The starting design was an antibody Fv set against a largely helical surface of a PPOX class putative F420-dependent enzyme from Chloroflexota.

Target sequence: MSLFNPDALALLQKPFIGRMAVVDFDGYPHSVPVWYMLDGDDLVITSFRDTRKVEYLRANPKGSIVVGGEDEVGIGYLIKGEFTVEDDLDWSWQRKITLLYEDPVTAEAHLAEWSQQPAVLIRLHPRKVVKVY

Starting heavy (HC) and light (LC) variable domains: VH: EVQLQESGPSLVKPSQTLSLTCSVTGDSITNGYWSWIRKFPGNKLEYMGYISFNGDTYYHPSLKSRISITRDTSKNQHYLQLSSVTTEDTATYYCANYGLEYWGEGTLVTVSA VL: DIVLTQSPATLSVTPGDSVSLSCRASQSIKKLLHWYQQKSHESPRLLIKYASTLESGIPSRFSGSGSGTDFTLSINSVETEDFGMYFCQQRVSLPLTFGGGTKLEIK

The two are predicted to dock like this:
Amino acid sequence: MSLFNPDALALLQKPFIGRMAVVDFDGYPHSVPVWYMLDGDDLVITSFRDTRKVEYLRANPKGSIVVGGEDEVGIGYLIKGEFTVEDDLDWSWQRKITLLYEDPVTAEAHLAEWSQQPAVLIRLHPRKVVKVY
Amino acid sequence: EVQLQESGPSLVKPSQTLSLTCSVTGDSITNGYWSWIRKFPGNKLEYMGYISFNGDTYYHPSLKSRISITRDTSKNQHYLQLSSVTTEDTATYYCANYGLEYWGEGTLVTVSA
Amino acid sequence: DIVLTQSPATLSVTPGDSVSLSCRASQSIKKLLHWYQQKSHESPRLLIKYASTLESGIPSRFSGSGSGTDFTLSINSVETEDFGMYFCQQRVSLPLTFGGGTKLEIK
């Protein structure tokens, strides 16, 4: 039951920067760049536990991620849905995602530093996918 | 849970090519970096190289002329080939993820005439 | 290549003893050092990440310390299941390199 057509899957499997939007406590959009990966039919995002986007998601799980649609010839996809937040106790998801975006030496140095803070995995459960350009 | 398993011949003659398969379950090899390591008699461990999620490779400089790491994403397998082997290539060969958190069981390959 | 020198090569102890294993690097590796255990006929098992972070499922009697060039793995009250080989590994640069190992054996 995937909402993603083959072109969307091909784009989402590449390590682009995602643009995540959540609803803040005043009802305004809070938009941040994120690293993501596909996990089955979901998008997963790495985050430190103690960040504003995690606070907002605990109050309102609705939001979106946009991937693509950048300069040059940019087809992109807006993925709307609900987010869930779960602990990443061993940093296993953070390592997996970081290695998609950084070379192994750079990734290892960052992971050694970042593992001093609690991490979470933020999971977007898609409800609607809209092509954007 | 990620699991890795090496397979291939346990005996190889000098000058031949050593060929091993690593089968991965519980994760896709298109997610991250995948490594080969060997342990010589006498407990010396050597990191041999990796293949990345997009097929890029790294090889230990001492092996660079003889080593090839390849993959088949449809089978979720990656492969080690080491050409022109000598008795000095006798070792237990392991596949693992890059973080070396998950290791295969290892397979002893003996190079002997 | 970064050379890791482990000492002692062999450490003979009685269960219940507390021990420390040394790993020294030929240049600074900051805290990018992992510790592995390998028992006979088994694959290496990750014990400690980044000098001091205990891997999930590893008993709390294991601990690690150090940074830069000098690192220590400590085992508080050795148990019979702890005998085997211990390796350190640096992760600051490629090729990844391992120490020569310390054999922990029963006295």
């Amino acid at each position: 039951m995937s909402l993603f057509n083959p072109d969307a899957l091909a784009l989402l499997q590449k390590p682009f920067i995602g643009r995540m939007a959540v609803v803040d406590f005043d009802g305004y959009p809070h938009s941040v760049p994120v690293w993501y990966m596909l996990d089955g039919d979901d998008l997963v995002i790495t985050s430190f536990r103690d960040t504003r986007k995690v606070e907002y998601l605990r109050a309102n799980p609705k939001g979106s991620i946009v991937v693509g649609g950048e300069d040059e010839v940019g087809i992109g996809y807006l993925i709307k849905g609900e987010f869930t937040v779960e602990d990443d106790l061993d940093w296993s998801w953070q390592r997996k995602i970081t290695l998609l975006y950084e070379d192994p030496v750079t990734a290892e140095a960052h992971l050694a530093e970042w593992s001093q803070q609690p991490a979470v995995l933020i999971r977007l459960h898609p409800r609607k996918v809209v092509k954007v350009y | 849970e990620v699991q890795l398993q090496e397979s291939g011949p346990s005996l190889v003659k000098p000058s031949q090519t050593l060929s091993l398969t690593c089968s991965v379950t519980g994760d896709s090899i298109t997610n991250g970096y995948w490594s080969w390591i060997r342990k010589f008699p006498g407990n010396k461990l050597e990191y041999m190289g990796y293949i990345s999620f997009n097929g890029d490779t790294y090889y230990h400089p001492s092996l660079k002329s003889r080593i090839s790491i390849t993959r088949d994403t449809s089978k979720n397998q990656h492969y080690l080939q080491l050409s022109s082997v000598t008795t000095e290539d006798t070792a237990t060969y392991y596949c693992a993820n890059y973080g070396l958190e998950y290791w295969g069981e290892g397979t002893l390959v003996t190079v002997s005439a | 290549d970064i050379v890791l020198t482990q000492s002692p090569a062999t450490l003979s102890v009685t269960p219940g003893d507390s021990v420390s294993l040394s790993c020294r690097a030929s240049q600074s590796i900051k805290k990018l050092l992992h510790w592995y255990q390998q028992k006979s006929h088994e694959s290496p098992r990750l014990l400690i990440k980044y000098a001091s972070t205990l891997e999930s499922g590893i008993p709390s009697r294991f601990s690690g310390s150090g940074s830069g060039t000098d690192f220590t793995l400590s085992i508080n009250s050795v148990e019979t299941e702890d005998f085997g080989m211990y390796f350190c590994q640096q992760r600051v640069s490629l090729p990844l390199t391992f120490g020569g190992g310390t054999k922990l054996e029963i006295k």

Residues are numbered sequentially along each chain, not by an antibody scheme, and those without an HC or LC label belong to the target. Every structure, gain, loss and neutral effect described here was computed rather than measured.

HC Tyr33, HC Tyr50 and HC Tyr98 gathered around target Pro104, while HC Phe53 rested on Leu100. Salt bridges joined HC Asp27 to Lys96, HC Glu101 to Arg95, and LC Arg91 to Glu108. LC Leu32 and LC Tyr50 lay along the helix bearing Glu108 and Ala112, and LC Lys49 reached the backbone of the loop residue Asp90.

## Variant 1: HC Glu101Pro and LC Leu94Ala

HC Glu101 in CDR-H3 had paired with target Arg95, and LC Leu94 in CDR-L3 had covered Val105. With proline and alanine in their places, predicted affinity fell sharply. No reliable binding pose emerged. Proline may have distorted the loop, although its effect could not be separated from that of shortening the leucine.

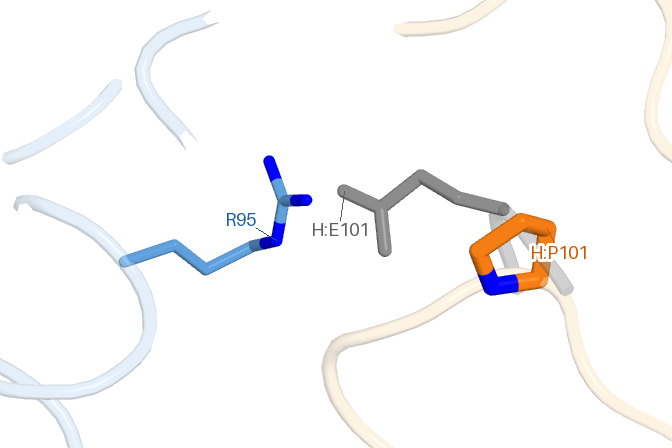
HC Glu101Pro beside target Arg95, with the old side chain in gray, the new one in orange and the target in blue. Only one of the repeated predictions is pictured each time, with dashes for its possible hydrogen bonds; the description keeps to bonds found in a majority of the models.

## Variant 2: HC Tyr50Gln

Glutamine replaced the CDR-H2 tyrosine that leaned on target Pro104. This substitution alone was predicted to impair binding severely. The glutamine only grazed the proline, suggesting that a flexible amide could not supply the broad packing surface of the tyrosine.

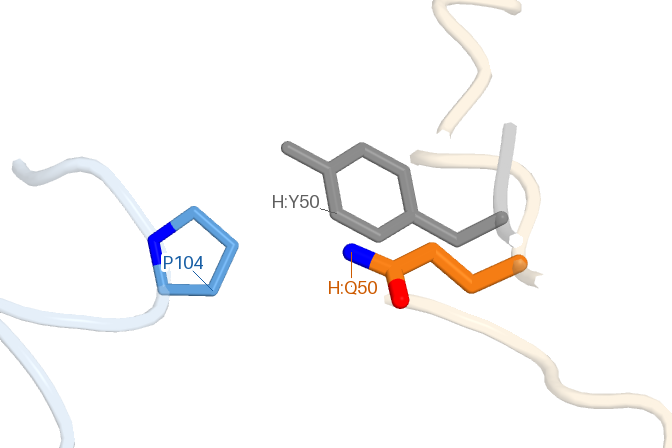
HC Tyr50Gln next to target Pro104.

## Variant 3: HC Tyr33Ile and HC Tyr50Ser

Both tyrosines had contacted target Pro104, and HC Tyr33 in CDR-H1 also met Leu99. The variant came out far behind in the prediction and could not be placed on the target with confidence. Removing both rings probably dismantled the aromatic enclosure around the proline.

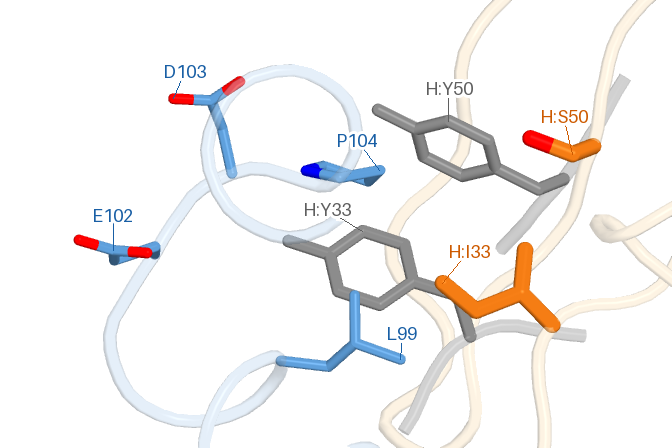
HC Tyr33Ile and HC Tyr50Ser with target Leu99, Glu102, Asp103 and Pro104.

## Variant 4: HC Asn31Glu and LC Ser56Glu

Glutamates replaced HC Asn31, which lay against target Met37 and Lys96, and LC Ser56, which skimmed Asp90. Computed binding went down. HC Glu31 formed a salt bridge with Lys96, but LC Glu56 found no stable partner, perhaps because Asp90 repelled it. The pose shifted, and the salt bridges from HC Asp27 and HC Glu101 were lost, so the new ion pair seems to have come at the expense of existing ones.

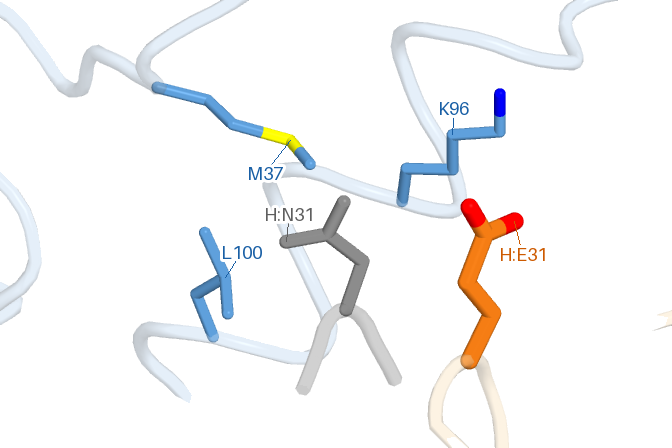
HC Asn31Glu among target Met37, Lys96 and Leu100.

## Variant 5: HC Asp27Arg, HC Gly32Tyr and HC Tyr33His

Within CDR-H1, the aspartate had paired with target Lys96, the glycine had brushed Leu100, and the tyrosine had covered Leu99 and Pro104. Replacing all three was predicted to be highly damaging, and no dependable pose was found. Charge reversal beside the lysine, crowding at the former glycine and a smaller ring at the proline were all plausible causes.

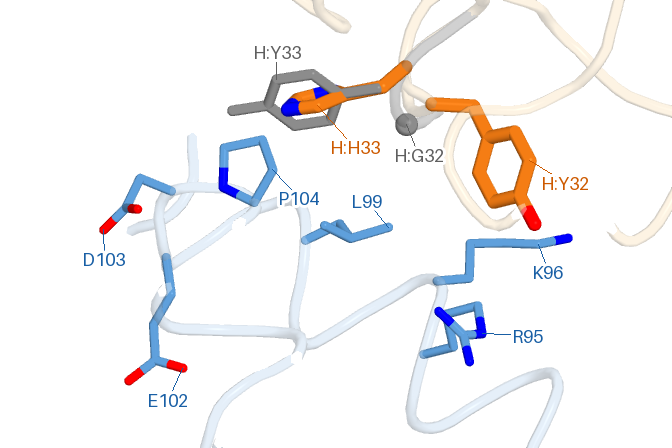
HC Gly32Tyr and HC Tyr33His, laid onto the earlier design's pose, near target Arg95, Lys96, Leu99 and Pro104.

## Variant 6: HC Tyr50Phe and LC Leu32Phe

HC Tyr50, on target Pro104, lost its hydroxyl, while LC Leu32, on Glu108 and Ala112, became aromatic. Predicted affinity fell steeply, and the model gave no convincing complex. The hydroxyl may have mattered, or phenylalanine may have been too bulky for the light chain's fit against the helix.

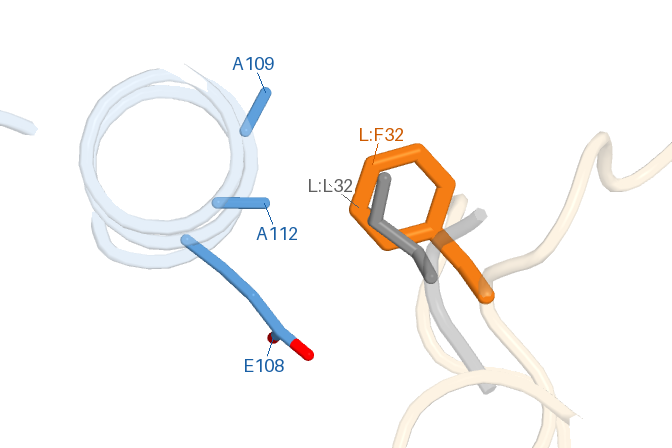
LC Leu32Phe facing target Glu108, Ala109 and Ala112.

## Variant 7: HC Gly32Asp, HC Phe53Tyr and LC Leu32Ile

The glycine had scarcely reached target Leu100, the phenylalanine had rested on it, and the leucine had contacted Glu108 and Ala112. Together these substitutions were predicted to improve binding, and the variant replaced the start as the working design.

HC Asp32 formed a salt bridge with Arg95, HC Tyr53 kept its packing and hydrogen-bonded to the Leu100 backbone, and LC Ile32 preserved the helix contacts. Arg95 lost its hydrogen bond with LC Tyr50 but was no longer close to the like-charged LC Arg91. Better polar pairing probably helped, though no single substitution could be credited.

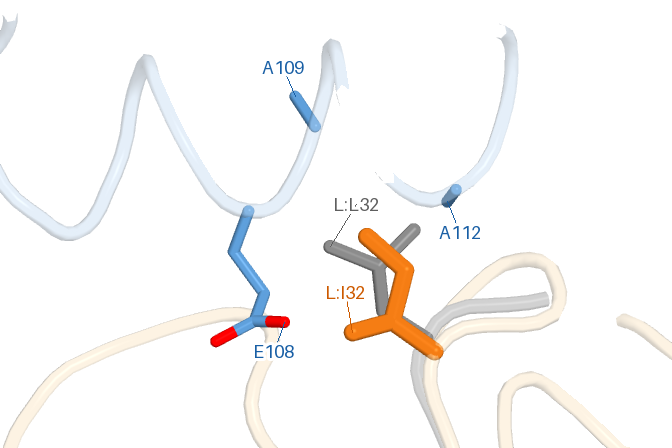
LC Leu32Ile facing target Glu108, Ala109 and Ala112.

## Variant 8: HC Tyr98Glu and HC Glu101Met

In CDR-H3, the tyrosine had flanked target Pro104 and the glutamate had paired with Arg95. Computed binding went down greatly against the working design, leaving no trustworthy pose. A carboxylate beside the nonpolar proline ring was a likely liability, although the methionine may have contributed.

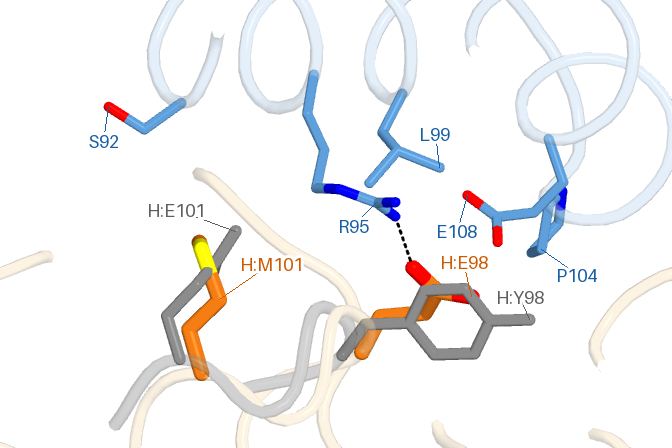
HC Tyr98Glu and HC Glu101Met with target Ser92, Arg95, Leu99, Pro104 and Glu108.

## Variant 9: LC Glu55His

Histidine replaced a CDR-L2 glutamate that sat close to the similarly charged target Asp90. Predicted affinity rose, and the substitution was carried forward. LC His55 lay against Asp90 and hydrogen-bonded to it, while neighbouring LC Ser56 gained backbone and side-chain hydrogen bonds to the same residue. Relieving the repulsion apparently let the two loops settle together.

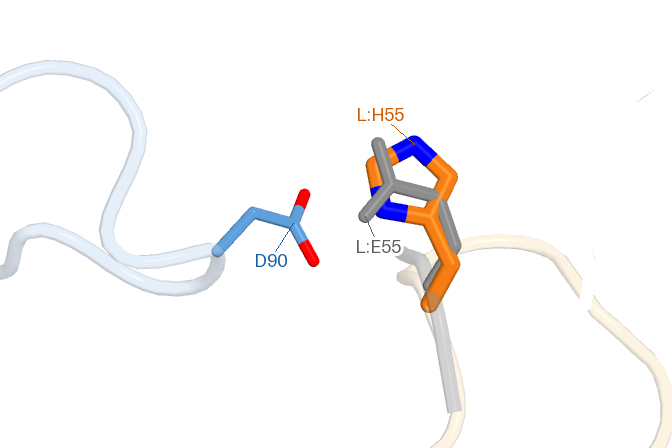
LC Glu55His beside target Asp90.

## Variant 10: LC Val92Ser

This CDR-L3 valine had made only glancing contact with target Val105. Serine was predicted to be tolerated, with essentially no change in binding, and was not retained. It remained just as peripheral, which probably explained the neutral result, although LC Ile32 picked up contact with Ala109.

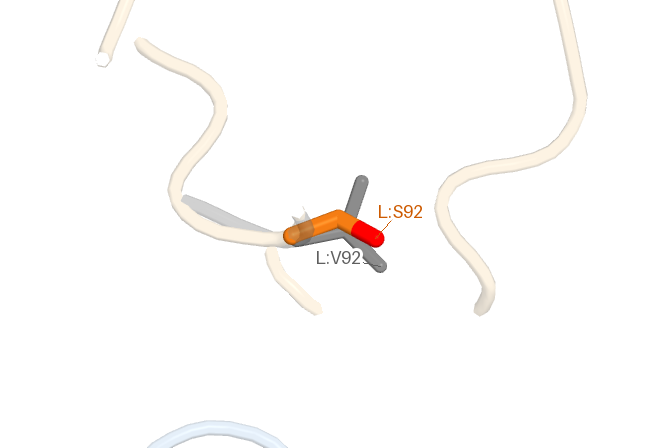
LC Val92Ser, with no target residue near enough to be drawn.

## Variant 11: HC Tyr53Asn and LC Ser93Thr

HC Tyr53 had lain against target Leu100 and bonded to its backbone, whereas LC Ser93 hardly met Val105. The variant came out ahead in the prediction and became the working design. HC Asn53 still contacted Leu100 but now hydrogen-bonded to the Leu99 backbone, and LC Thr93 stayed marginal. The shorter amide may have suited the local backbone better, but neither substitution was tested alone.

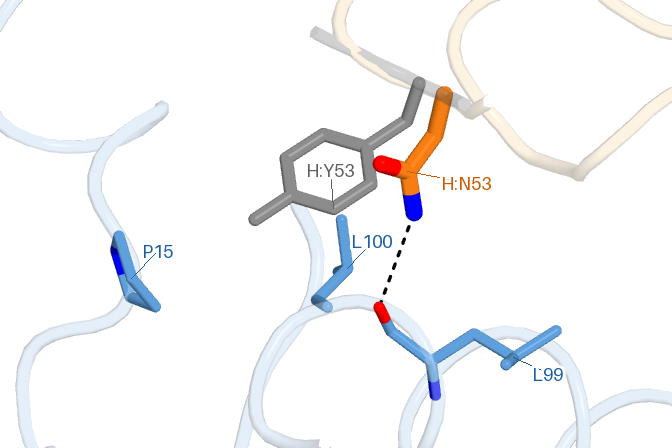
HC Tyr53Asn with target Pro15, Leu99 and Leu100.

## Variant 12: HC Glu101Asp and LC Thr53Val

HC Glu101 by now engaged target Ser92 as well as Arg95, and LC Thr53 in CDR-L2 rested on Trp91. Computed binding stayed about level after their replacement, so the working design stood. The shorter aspartate fell almost out of reach of both partners, while valine maintained the Trp91 contact. A new salt bridge from LC Lys49 to Asp90 may have offset any loss.

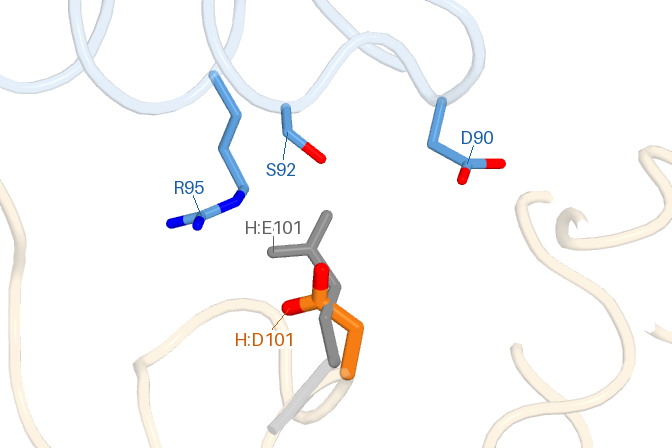
HC Glu101Asp near target Asp90, Ser92 and Arg95.

## Variant 13: HC Gly99Leu

Leucine replaced a CDR-H3 glycine at the fringe of target Arg95. The substitution was predicted to be severely damaging. Although the leucine packed against Arg95, HC Asn53 lost its bond to the Leu99 backbone and LC Tyr50 lost contact with Ser115. New contacts to Ala109 and Asp90 did not make up for this. The interface probably depended on the small size or backbone freedom of glycine.

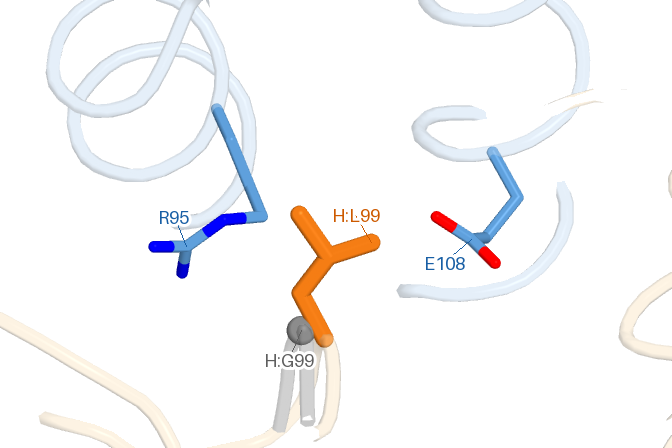
HC Gly99Leu with target Arg95 and Glu108.

## Variant 14: HC Tyr33Phe, HC Tyr98Leu and LC Leu94Phe

Both tyrosines had bordered target Pro104, with HC Tyr33 also on Leu99, and LC Leu94 had covered Val105. Predicted affinity fell. Both new heavy-chain residues contacted Leu99 and Pro104, and LC Phe94 spanned Pro104 and Val105, but the HC Asn53 hydrogen bond disappeared. Wider hydrophobic contact apparently did not replace the original fit.

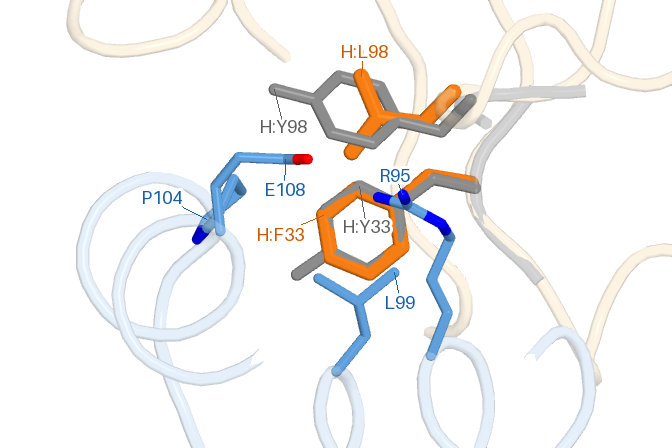
HC Tyr33Phe and HC Tyr98Leu among target Arg95, Leu99, Pro104 and Glu108.

## Variant 15: HC Glu101Ala

Alanine removed the carboxylate that engaged target Ser92 and Arg95. Predicted affinity was little changed, and the substitution was not adopted. The alanine made no lasting contact, and HC Asp32 also lost its salt bridge with Arg95, which instead bonded to LC Tyr50, near LC Arg91. LC Lys49 gained a salt bridge with Asp90. These polar contacts seemed able to rearrange at little net cost.

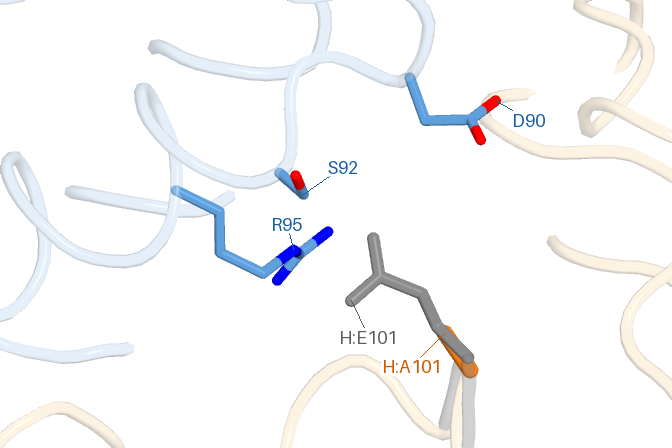
HC Glu101Ala near target Asp90, Ser92 and Arg95.

## Variant 16: HC Asn31Tyr, HC Asp32Gln and LC Arg91Met

HC Asn31 had touched target Met37, HC Asp32 had paired with Arg95 and leaned on Lys96, and LC Arg91 had paired with Glu108. The combination was predicted to impair binding and was set aside. HC Tyr31 added a hydrogen bond to Asp39, while HC Gln32 and LC Met91 kept their packing without the salt bridges. Hydrogen bonds from HC Asn53 and HC Glu101 also vanished, and the combined losses probably outweighed the gains.

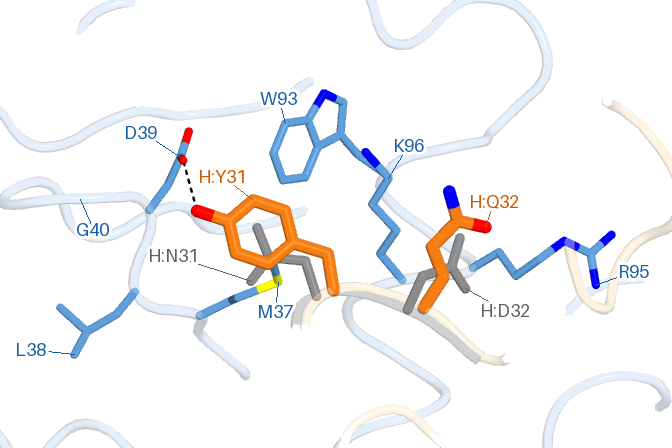
HC Asn31Tyr and HC Asp32Gln with target residues including Met37, Asp39, Arg95 and Lys96.

## The final design and the target's preferences

Variant 11 was the best design overall and came out far ahead of the start in the prediction, with a confidently modelled interface. It differed from the start by HC Gly32Asp, HC Phe53Asn, LC Leu32Ile, LC Glu55His and LC Ser93Thr.

Final sequences: VH: EVQLQESGPSLVKPSQTLSLTCSVTGDSITNDYWSWIRKFPGNKLEYMGYISNNGDTYYHPSLKSRISITRDTSKNQHYLQLSSVTTEDTATYYCANYGLEYWGEGTLVTVSA VL: DIVLTQSPATLSVTPGDSVSLSCRASQSIKKILHWYQQKSHESPRLLIKYASTLHSGIPSRFSGSGSGTDFTLSINSVETEDFGMYFCQQRVTLPLTFGGGTKLEIK

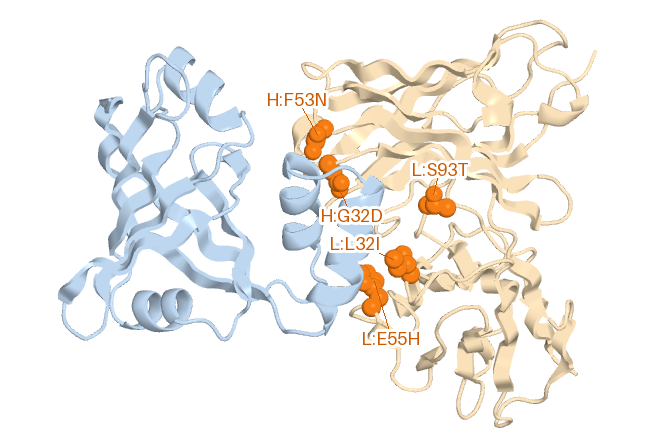
The final complex, with the target in pale blue, the binder in pale orange and side chains that differ from the start as orange spheres.

The predictions favored tyrosines at HC positions 33, 50 and 98 around target Pro104, although only HC Tyr50 was tested alone. They also favored glycine at HC position 99 and a side chain at HC position 53 able to meet Leu100 while hydrogen-bonding to the nearby backbone. Along the Glu108 helix, the best design offered an aliphatic residue at LC position 32, the ring of LC Tyr50 and the positive charge of LC Arg91.

Near target Asp90, the predictions preferred a hydrogen-bonding partner such as LC His55 to an acid. Acids at HC positions 27 and 32 complemented Lys96 and Arg95, though the Arg95 salt bridges appeared replaceable, and HC position 101 and LC position 92 each accepted a smaller side chain. The changes to avoid, on this computed evidence, were stripping the tyrosines from around Pro104, adding bulk at HC Gly99, placing negative charge beside Asp90, and gaining local contacts at the cost of the wider fit.